# Nanobody variants against a YqaJ viral recombinase family protein

Target, a YqaJ viral recombinase family protein from Halomonadaceae: MGIILNHNVGYSPDSLVGINGLLEIKTKLPKFLIEVLLKGKIPEEHIPQCQGGLWVSEREWIDFVSFWPGMPLFIQRAYRDEVMIRTIADRVEAFHEEME

Starting nanobody, numbered sequentially: QVQLVESGGGSVQAGGSLRLSCVASGDTSSIVVMGWFRQAPGKEREGVAALILSVDLTYYADSVKGRFTVSLDNAKNTVYLQMNSLKPEDTALYYCAALDSRGGTITRPEDYAYWGQGTQVTVSA

Structure prediction before any mutation:
């Protein structure tokens, strides 16, 4: 998978989906996958990566897939959260200014 | 809203084949997975097959693997379940279901937002 460069950051999705989508697949050991299946939502630690990817790629949605062979598969589509994306963009700009 | 309409059920002798169809209509833009479930009398509804639309990835229950094939015709908004080498154990009411962007586990009926009314499949010995 190649790297998408935009907004002075790089992003490497597992796949581009059509014109508007991204795919991110996380293989999780059974213990962690069970936690995802029980909570029924994208884990909080992955949300910034999903929104950052949407910001850099300028795509509309990302399908987050979590699985392990022989276990049930979890999927959820996340759409752009423009508030979070603006926060990410502001933090990246502030970081780059400090590096100058 | 999404509407799902199944067709293609019927009676067949063991070893035979049937093809189920599920036509999706309405606002289908938020659908992420199309699934087939079945329920035999006195049993819980169980996942049979599923198609993840974004990656064209399929899931099959172990009991049907190698005999059933799920496929999509995008032009007709129709999902098919080709059922070959049918056994009496495959007798059930078959449902088409759609899992939307809210997500879930693809084998959990409770996570599917939209359901058809079902089509009966009967396989005689």
């Amino acid at each position: 998978m190649g790297i998408i460069l935009n907004h002075n950051v790089g992003y490497s999705p597992d796949s581009l989906v059509g014109i508007n989508g991204l795919l991110e697949i996380k293989t999780k050991l059974p213990k962690f996958l069970i936690e995802v299946l029980l909570k029924g939502k994208i884990p909080e630690e992955h949300i910034p990566q999903c929104q950052g990817g949407l910001w850099v790629s300028e795509r509309e949605w990302i399908d987050f897939v979590s699985f392990w062979p022989g276990m049930p598969l979890f999927i959820q589509r996340a759409y752009r959260d423009e508030v979070m994306i603006r926060t990410i963009a502001d933090r990246v700009e502030a970081f780059h200014e400090e590096m100058e | 809203q999404v509407q799902l309409v199944e067709s293609g059920g019927g009676s067949v002798q063991a070893g035979g084949s049937l093809r189920l169809s599920c036509v999706a209509s309405g606002d289908t833009s938020s659908i992420v997975v199309m699934g087939w479930f079945r329920q035999a009398p006195g049993k819980e509804r169980e996942g049979v097959a599923a198609l993840i639309l974004s990656v064209d990835l399929t899931y099959y229950a172990d009991s049907v693997k190698g005999r059933f094939t799920v496929s999509l015709d995008n032009a007709k908004n129709t999902v098919y379940l080709q059922m070959n080498s049918l056994k009496p154990e495959d007798t059930a009411l078959y449902y088409c279901a759609a899992l939307d962007s809210r997500g879930g586990t693809i084998t959990r009926p409770e996570d599917y937002a939209y359901w058809g009314q079902g089509t009966q499949v009967t396989v005689s010995a």

All structures and binding changes here are computed, not measured.

## Valine 32 to aspartate, threonine 107 to arginine

These mutations appear to compromise predicted binding severely, leaving no reliable pose. In the reference, initially the starting nanobody, CDR1's Val32 packs against target Ile75 and Arg77, while CDR3's Thr107 grazes target Pro72. Charge beside these nonpolar side chains may be costly.

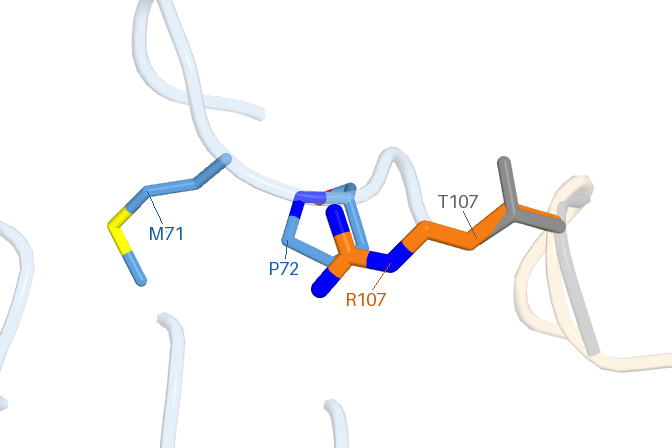
Threonine 107 to arginine near target Met71 and Pro72, overlaid on the reference pose, with the old side chain gray, the new orange and the target blue. In every panel, a dashed line is a polar contact in that particular model; the description keeps to bonds found in a majority of the models.

## Arginine 102 to serine, threonine 105 to arginine

This CDR3 pair seems strongly unfavorable to modelled binding, and docking becomes uncertain. Arg102's backbone normally hydrogen-bonds to target Gln76, and Thr105 rests on target Leu37 and Pro72, a nonpolar patch that may not suit arginine.

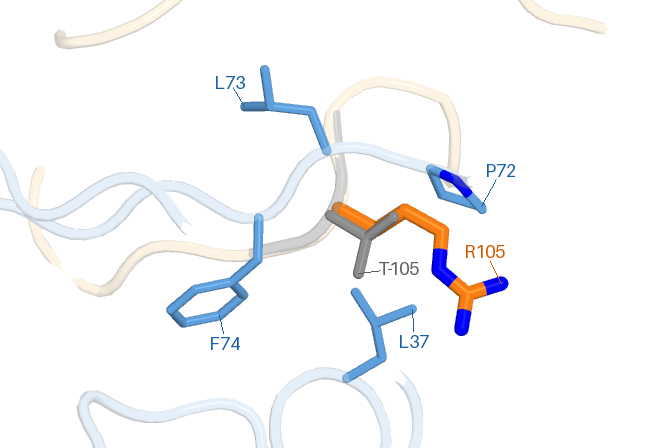
Threonine 105 to arginine, with target Leu37, Pro72 and Phe74.

## Glycine 103 to phenylalanine, glycine 104 to alanine

With both mutations, recognition is expected to deteriorate sharply, and no dependable pose emerges. Gly103 skims target Ile75 and Gln76, while Gly104 hydrogen-bonds to Ile75, backbone to backbone. Side chains could obstruct CDR3's close approach to this strand.

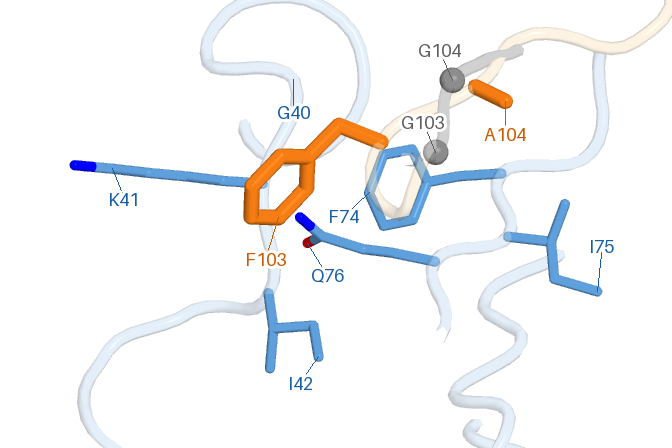
Glycine 103 to phenylalanine and glycine 104 to alanine, overlaid on the reference pose near target Ile75 and Gln76.

## Leucine 57 to methionine, glycine 104 to lysine

Predicted binding strength shrinks greatly, and placement is unresolved. CDR2's Leu57 only brushes target Leu73 in the reference, so disturbing Gly104's backbone pairing is the likelier cause.

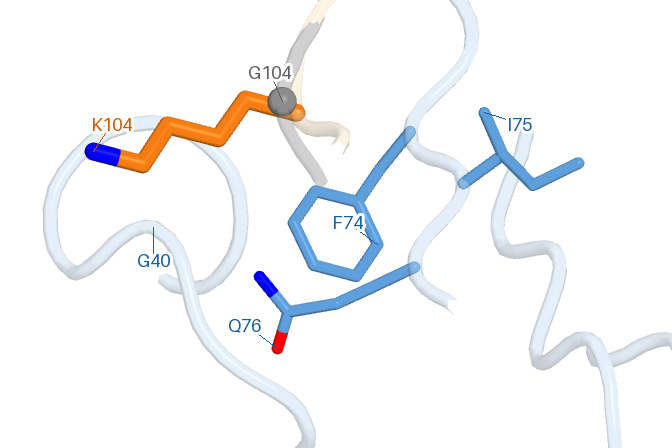
Glycine 104 to lysine, with target Phe74, Ile75 and Gln76.

## Serine 54 to threonine, glycine 104 to serine

Modelled binding is judged far worse, without a trustworthy pose. CDR2's Ser54 sits against target Val17 and Trp61 and hydrogen-bonds to target Asp63. Threonine keeps a hydroxyl, but its extra methyl, or any side chain at 104, may not fit.

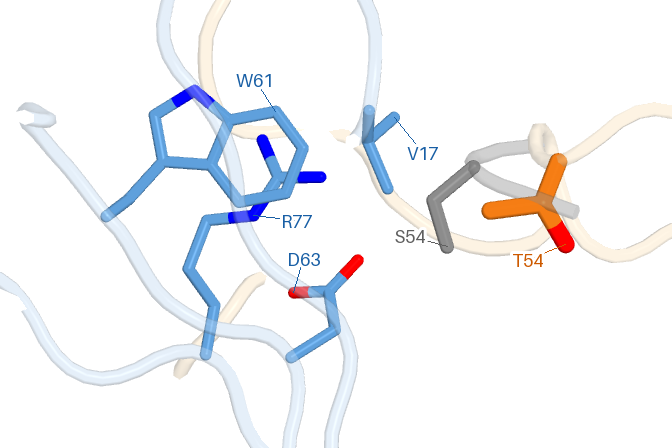
Serine 54 to threonine, overlaid on the reference pose near target Val17, Trp61 and Asp63.

## Serine 54 to histidine, serine 101 to glutamate

The pair appears to weaken predicted binding drastically, leaving the complex ill-defined. CDR3's Ser101 pairs backbones with target Arg77 and packs against it and target Tyr79. Glutamate could complement the arginine, but histidine may crowd Ser54's site.

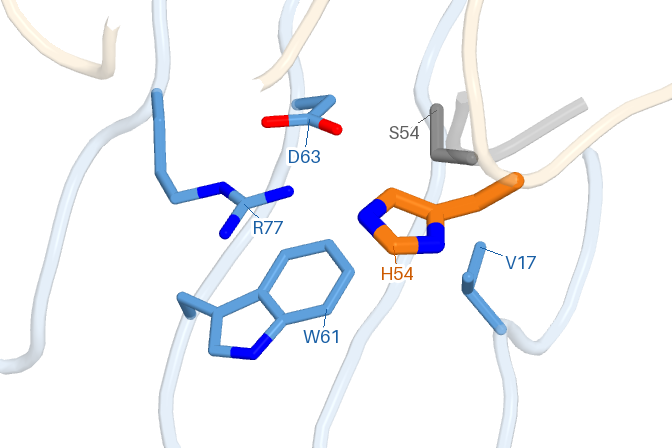
Serine 54 to histidine, with target Val17, Trp61 and Asp63.

## Serine 29 to tyrosine, valine 32 to alanine

These CDR1 mutations seem highly unfavorable to computed binding and yield no credible pose. Ser29 lies at the fringe of target Arg77, where tyrosine may be too bulky, while alanine removes the methyls Val32 offers target Ile75 and Arg77.

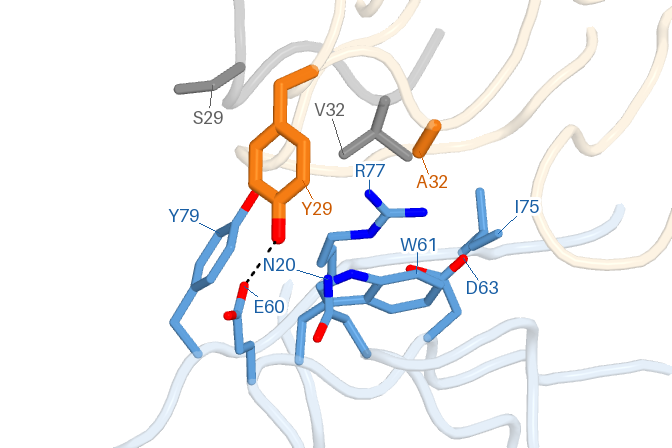
Serine 29 to tyrosine and valine 32 to alanine, with target Ile75, Arg77 and Tyr79.

## Leucine 57 to valine, serine 101 to glycine

Recognition is expected to deteriorate. Gly101 retains the backbone bond to target Arg77 but loses the packing on Arg77 and Tyr79, and Val57 no longer reliably reaches target Leu73. Shortening both residues probably sacrifices useful surface.

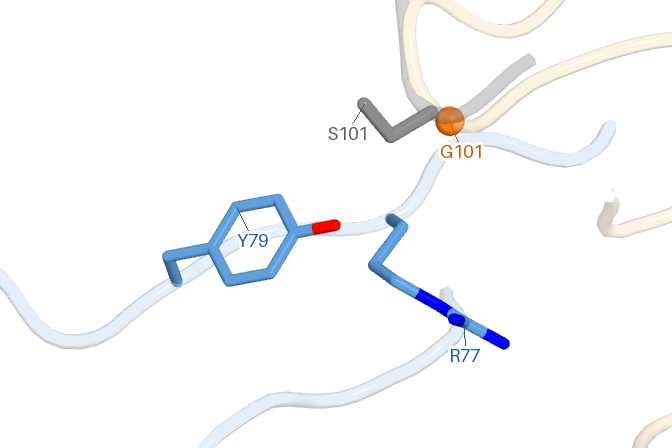
Serine 101 to glycine, with target Arg77 and Tyr79.

## Serine 101 to tyrosine, threonine 105 to asparagine

Predicted binding strength grows, and this variant becomes the reference. Tyr101 keeps serine's backbone bond and its packing against target Arg77 and Tyr79, while Asn105 still rests on target Leu37 and Pro72. An aromatic ring may cover its neighbors better, though the unchanged partners do not reveal which mutation helps.

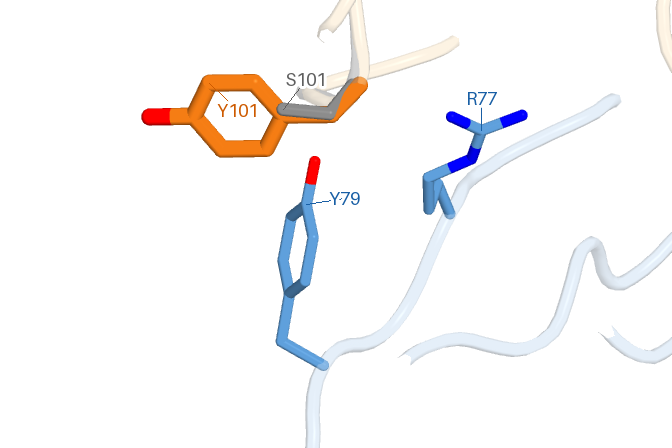
Serine 101 to tyrosine, with target Arg77 and Tyr79.

## Valine 33 to methionine, threonine 107 to methionine

Modelled binding is judged much worse. CDR1's Met33 grazes target Ile75 as valine did, Met107 loses the light touch on target Pro72, and nanobody Ile52 gains packing on Ile75. These small shifts hardly explain the drop.

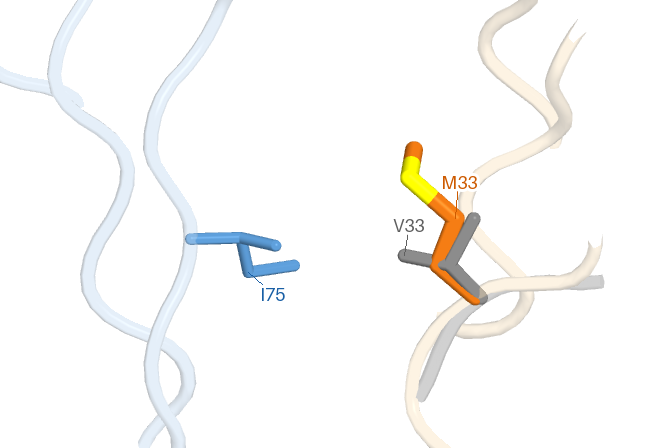
Valine 33 to methionine, with target Ile75.

## Valine 32 to aspartate, serine 54 to glycine

The mutations appear to undermine predicted binding badly, and no convincing pose remains. Aspartate replaces a nonpolar partner of target Ile75, and glycine lacks a hydroxyl to offer target Asp63. Either could be responsible.

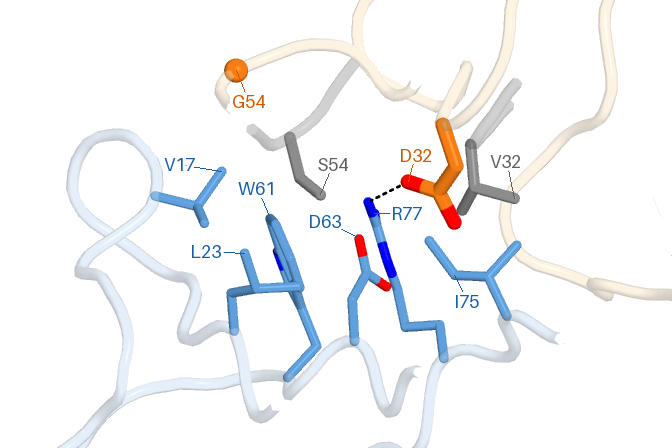
Valine 32 to aspartate and serine 54 to glycine, with target Asp63, Ile75 and Arg77.

## Isoleucine 52 to glycine, isoleucine 106 to valine

This pair seems favorable to computed binding and enters the reference. Both isoleucines packed on target Leu73. Gly52 gives that up, while CDR3's Val106 preserves the packing and a backbone bond to Leu73.

Nanobody Val55 now reaches target Ile25 and Val65, and nanobody Leu57 reaches target Phe67, although Ser54 leaves target Trp61. Less bulk may let CDR2 settle onto the hydrophobic strands.

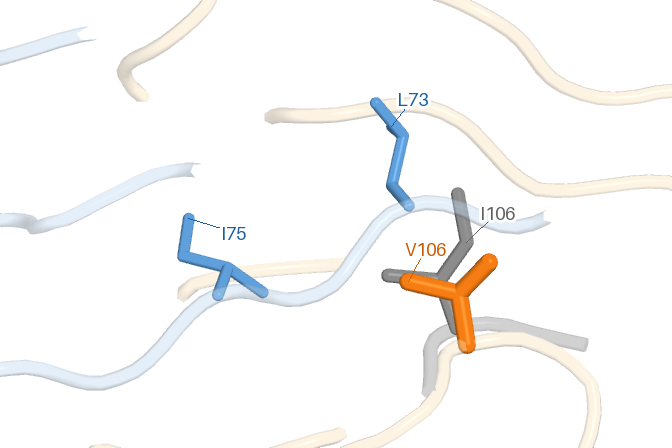
Isoleucine 106 to valine, with target Leu73 and Ile75.

## Leucine 57 to serine, glycine 104 to glutamate

Recognition is expected to deteriorate steeply, with docking undetermined. Serine is a poor substitute for Leu57 against target Phe67 and Leu73, and glutamate may disrupt Gly104's pairing with target Ile75.

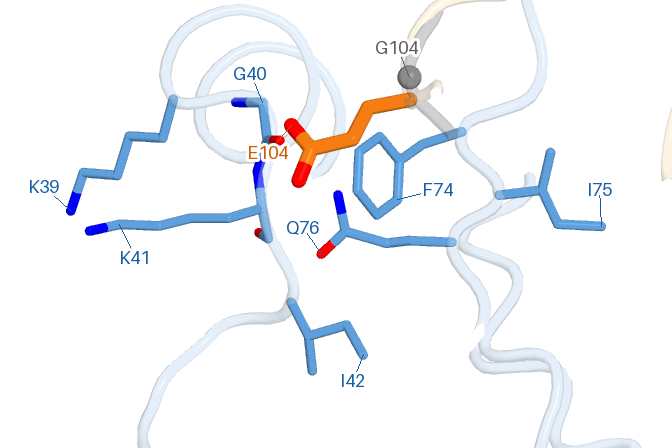
Glycine 104 to glutamate, overlaid on the reference pose near target Phe74, Ile75 and Gln76.

## Valine 33 to alanine, threonine 107 to glycine

Predicted binding strength rises, and both mutations join the reference. Ala33 still skims target Ile75. Thr107 had come to pack on target Pro72; Gly107 only brushes it, while nanobody Asn105 regains packing there. Small residues may ease the loops' fit, consistent with the losses in variants carrying longer ones.

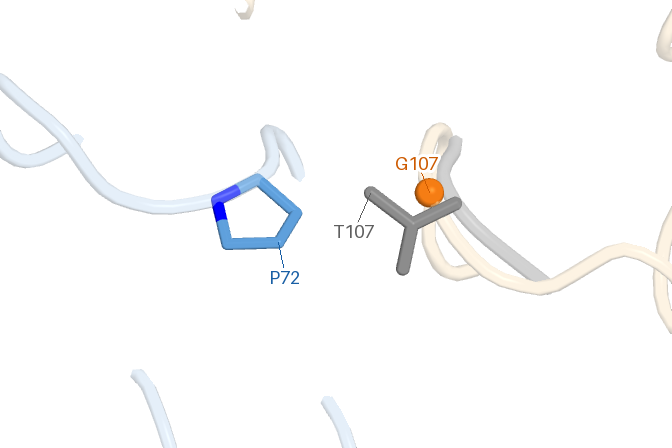
Threonine 107 to glycine, with target Pro72.

## Arginine 102 to threonine, asparagine 105 to tyrosine

Modelled binding is judged far worse. Tyr105 keeps target Leu37 and Pro72, adds Val36 and Phe74, and hydrogen-bonds to Leu37's backbone. However, Thr102 loses the backbone bond to target Gln76, nanobody Tyr59 leaves target Met71 and Pro72, and Val106 also leaves Pro72. The ring may gain its contacts by displacing neighbors.

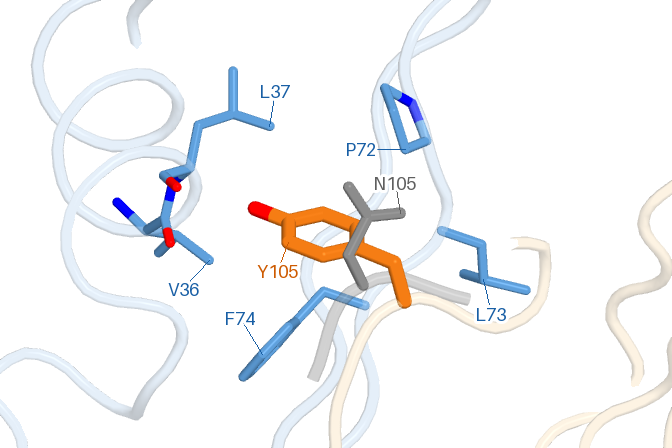
Asparagine 105 to tyrosine, with target Val36, Leu37, Pro72 and Phe74.

## Serine 29 to arginine, glycine 103 to threonine

These mutations appear to compromise predicted binding heavily. Arg29 keeps the backbone bond Ser29 now makes to target Arg77, and Thr103, like glycine, grazes target Ile75 and Gln76. Elsewhere, Tyr101 loses its backbone bond to Arg77, and Ser54 and Asn105 stop packing on target Asp63 and Pro72, respectively. Branching at 103 may distort CDR3.

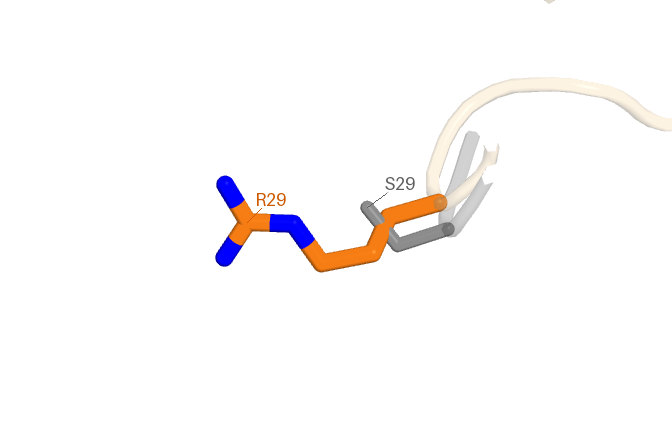
Serine 29 to arginine, with no target residue close enough to draw.

## What the predictions favor

The best design carries Ala33, Gly52, Tyr101, Asn105, Val106 and Gly107. Its modelled interface is confident, and its predicted binding is far better than the start's.

Final nanobody: QVQLVESGGGSVQAGGSLRLSCVASGDTSSIVAMGWFRQAPGKEREGVAALGLSVDLTYYADSVKGRFTVSLDNAKNTVYLQMNSLKPEDTALYYCAALDYRGGNVGRPEDYAYWGQGTQVTVSA

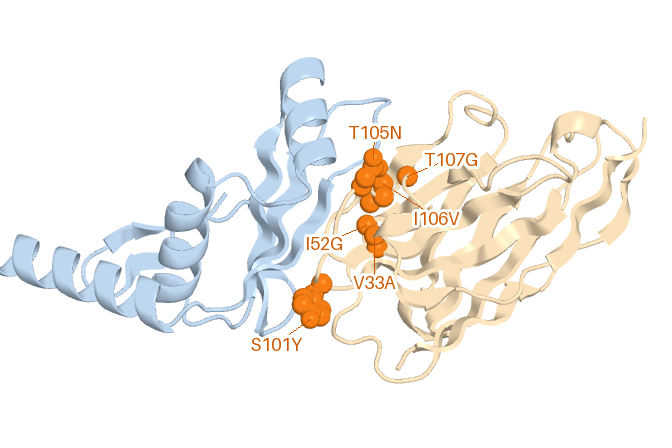
The final complex, with the target pale blue, the nanobody pale orange and mutated side chains as orange spheres.

The predictions favor a CDR3 whose residues 101, 104 and 106 pair backbones with target Arg77, Ile75 and Leu73, while Arg102's backbone bonds to target Gln76. They favor glycines at 103 and 104, tyrosine at 101 against target Arg77 and Tyr79, and compact residues at 105 and 106 near target Pro72.

Nonpolar Val32, Val55 and Leu57 cover the target's hydrophobic strands, Tyr59 rests on target Met71 and Pro72, and small, polar Ser54 bonds to target Asp63. Small residues at 33, 52 and 107 seem to leave useful room.

The predictions disfavor side chains at 103 or 104, bulk at 29, 33, 105 or 107, and replacing Val32, Ser54, Leu57 or Arg102. Because every variant carries two mutations, each single-position preference remains an inference.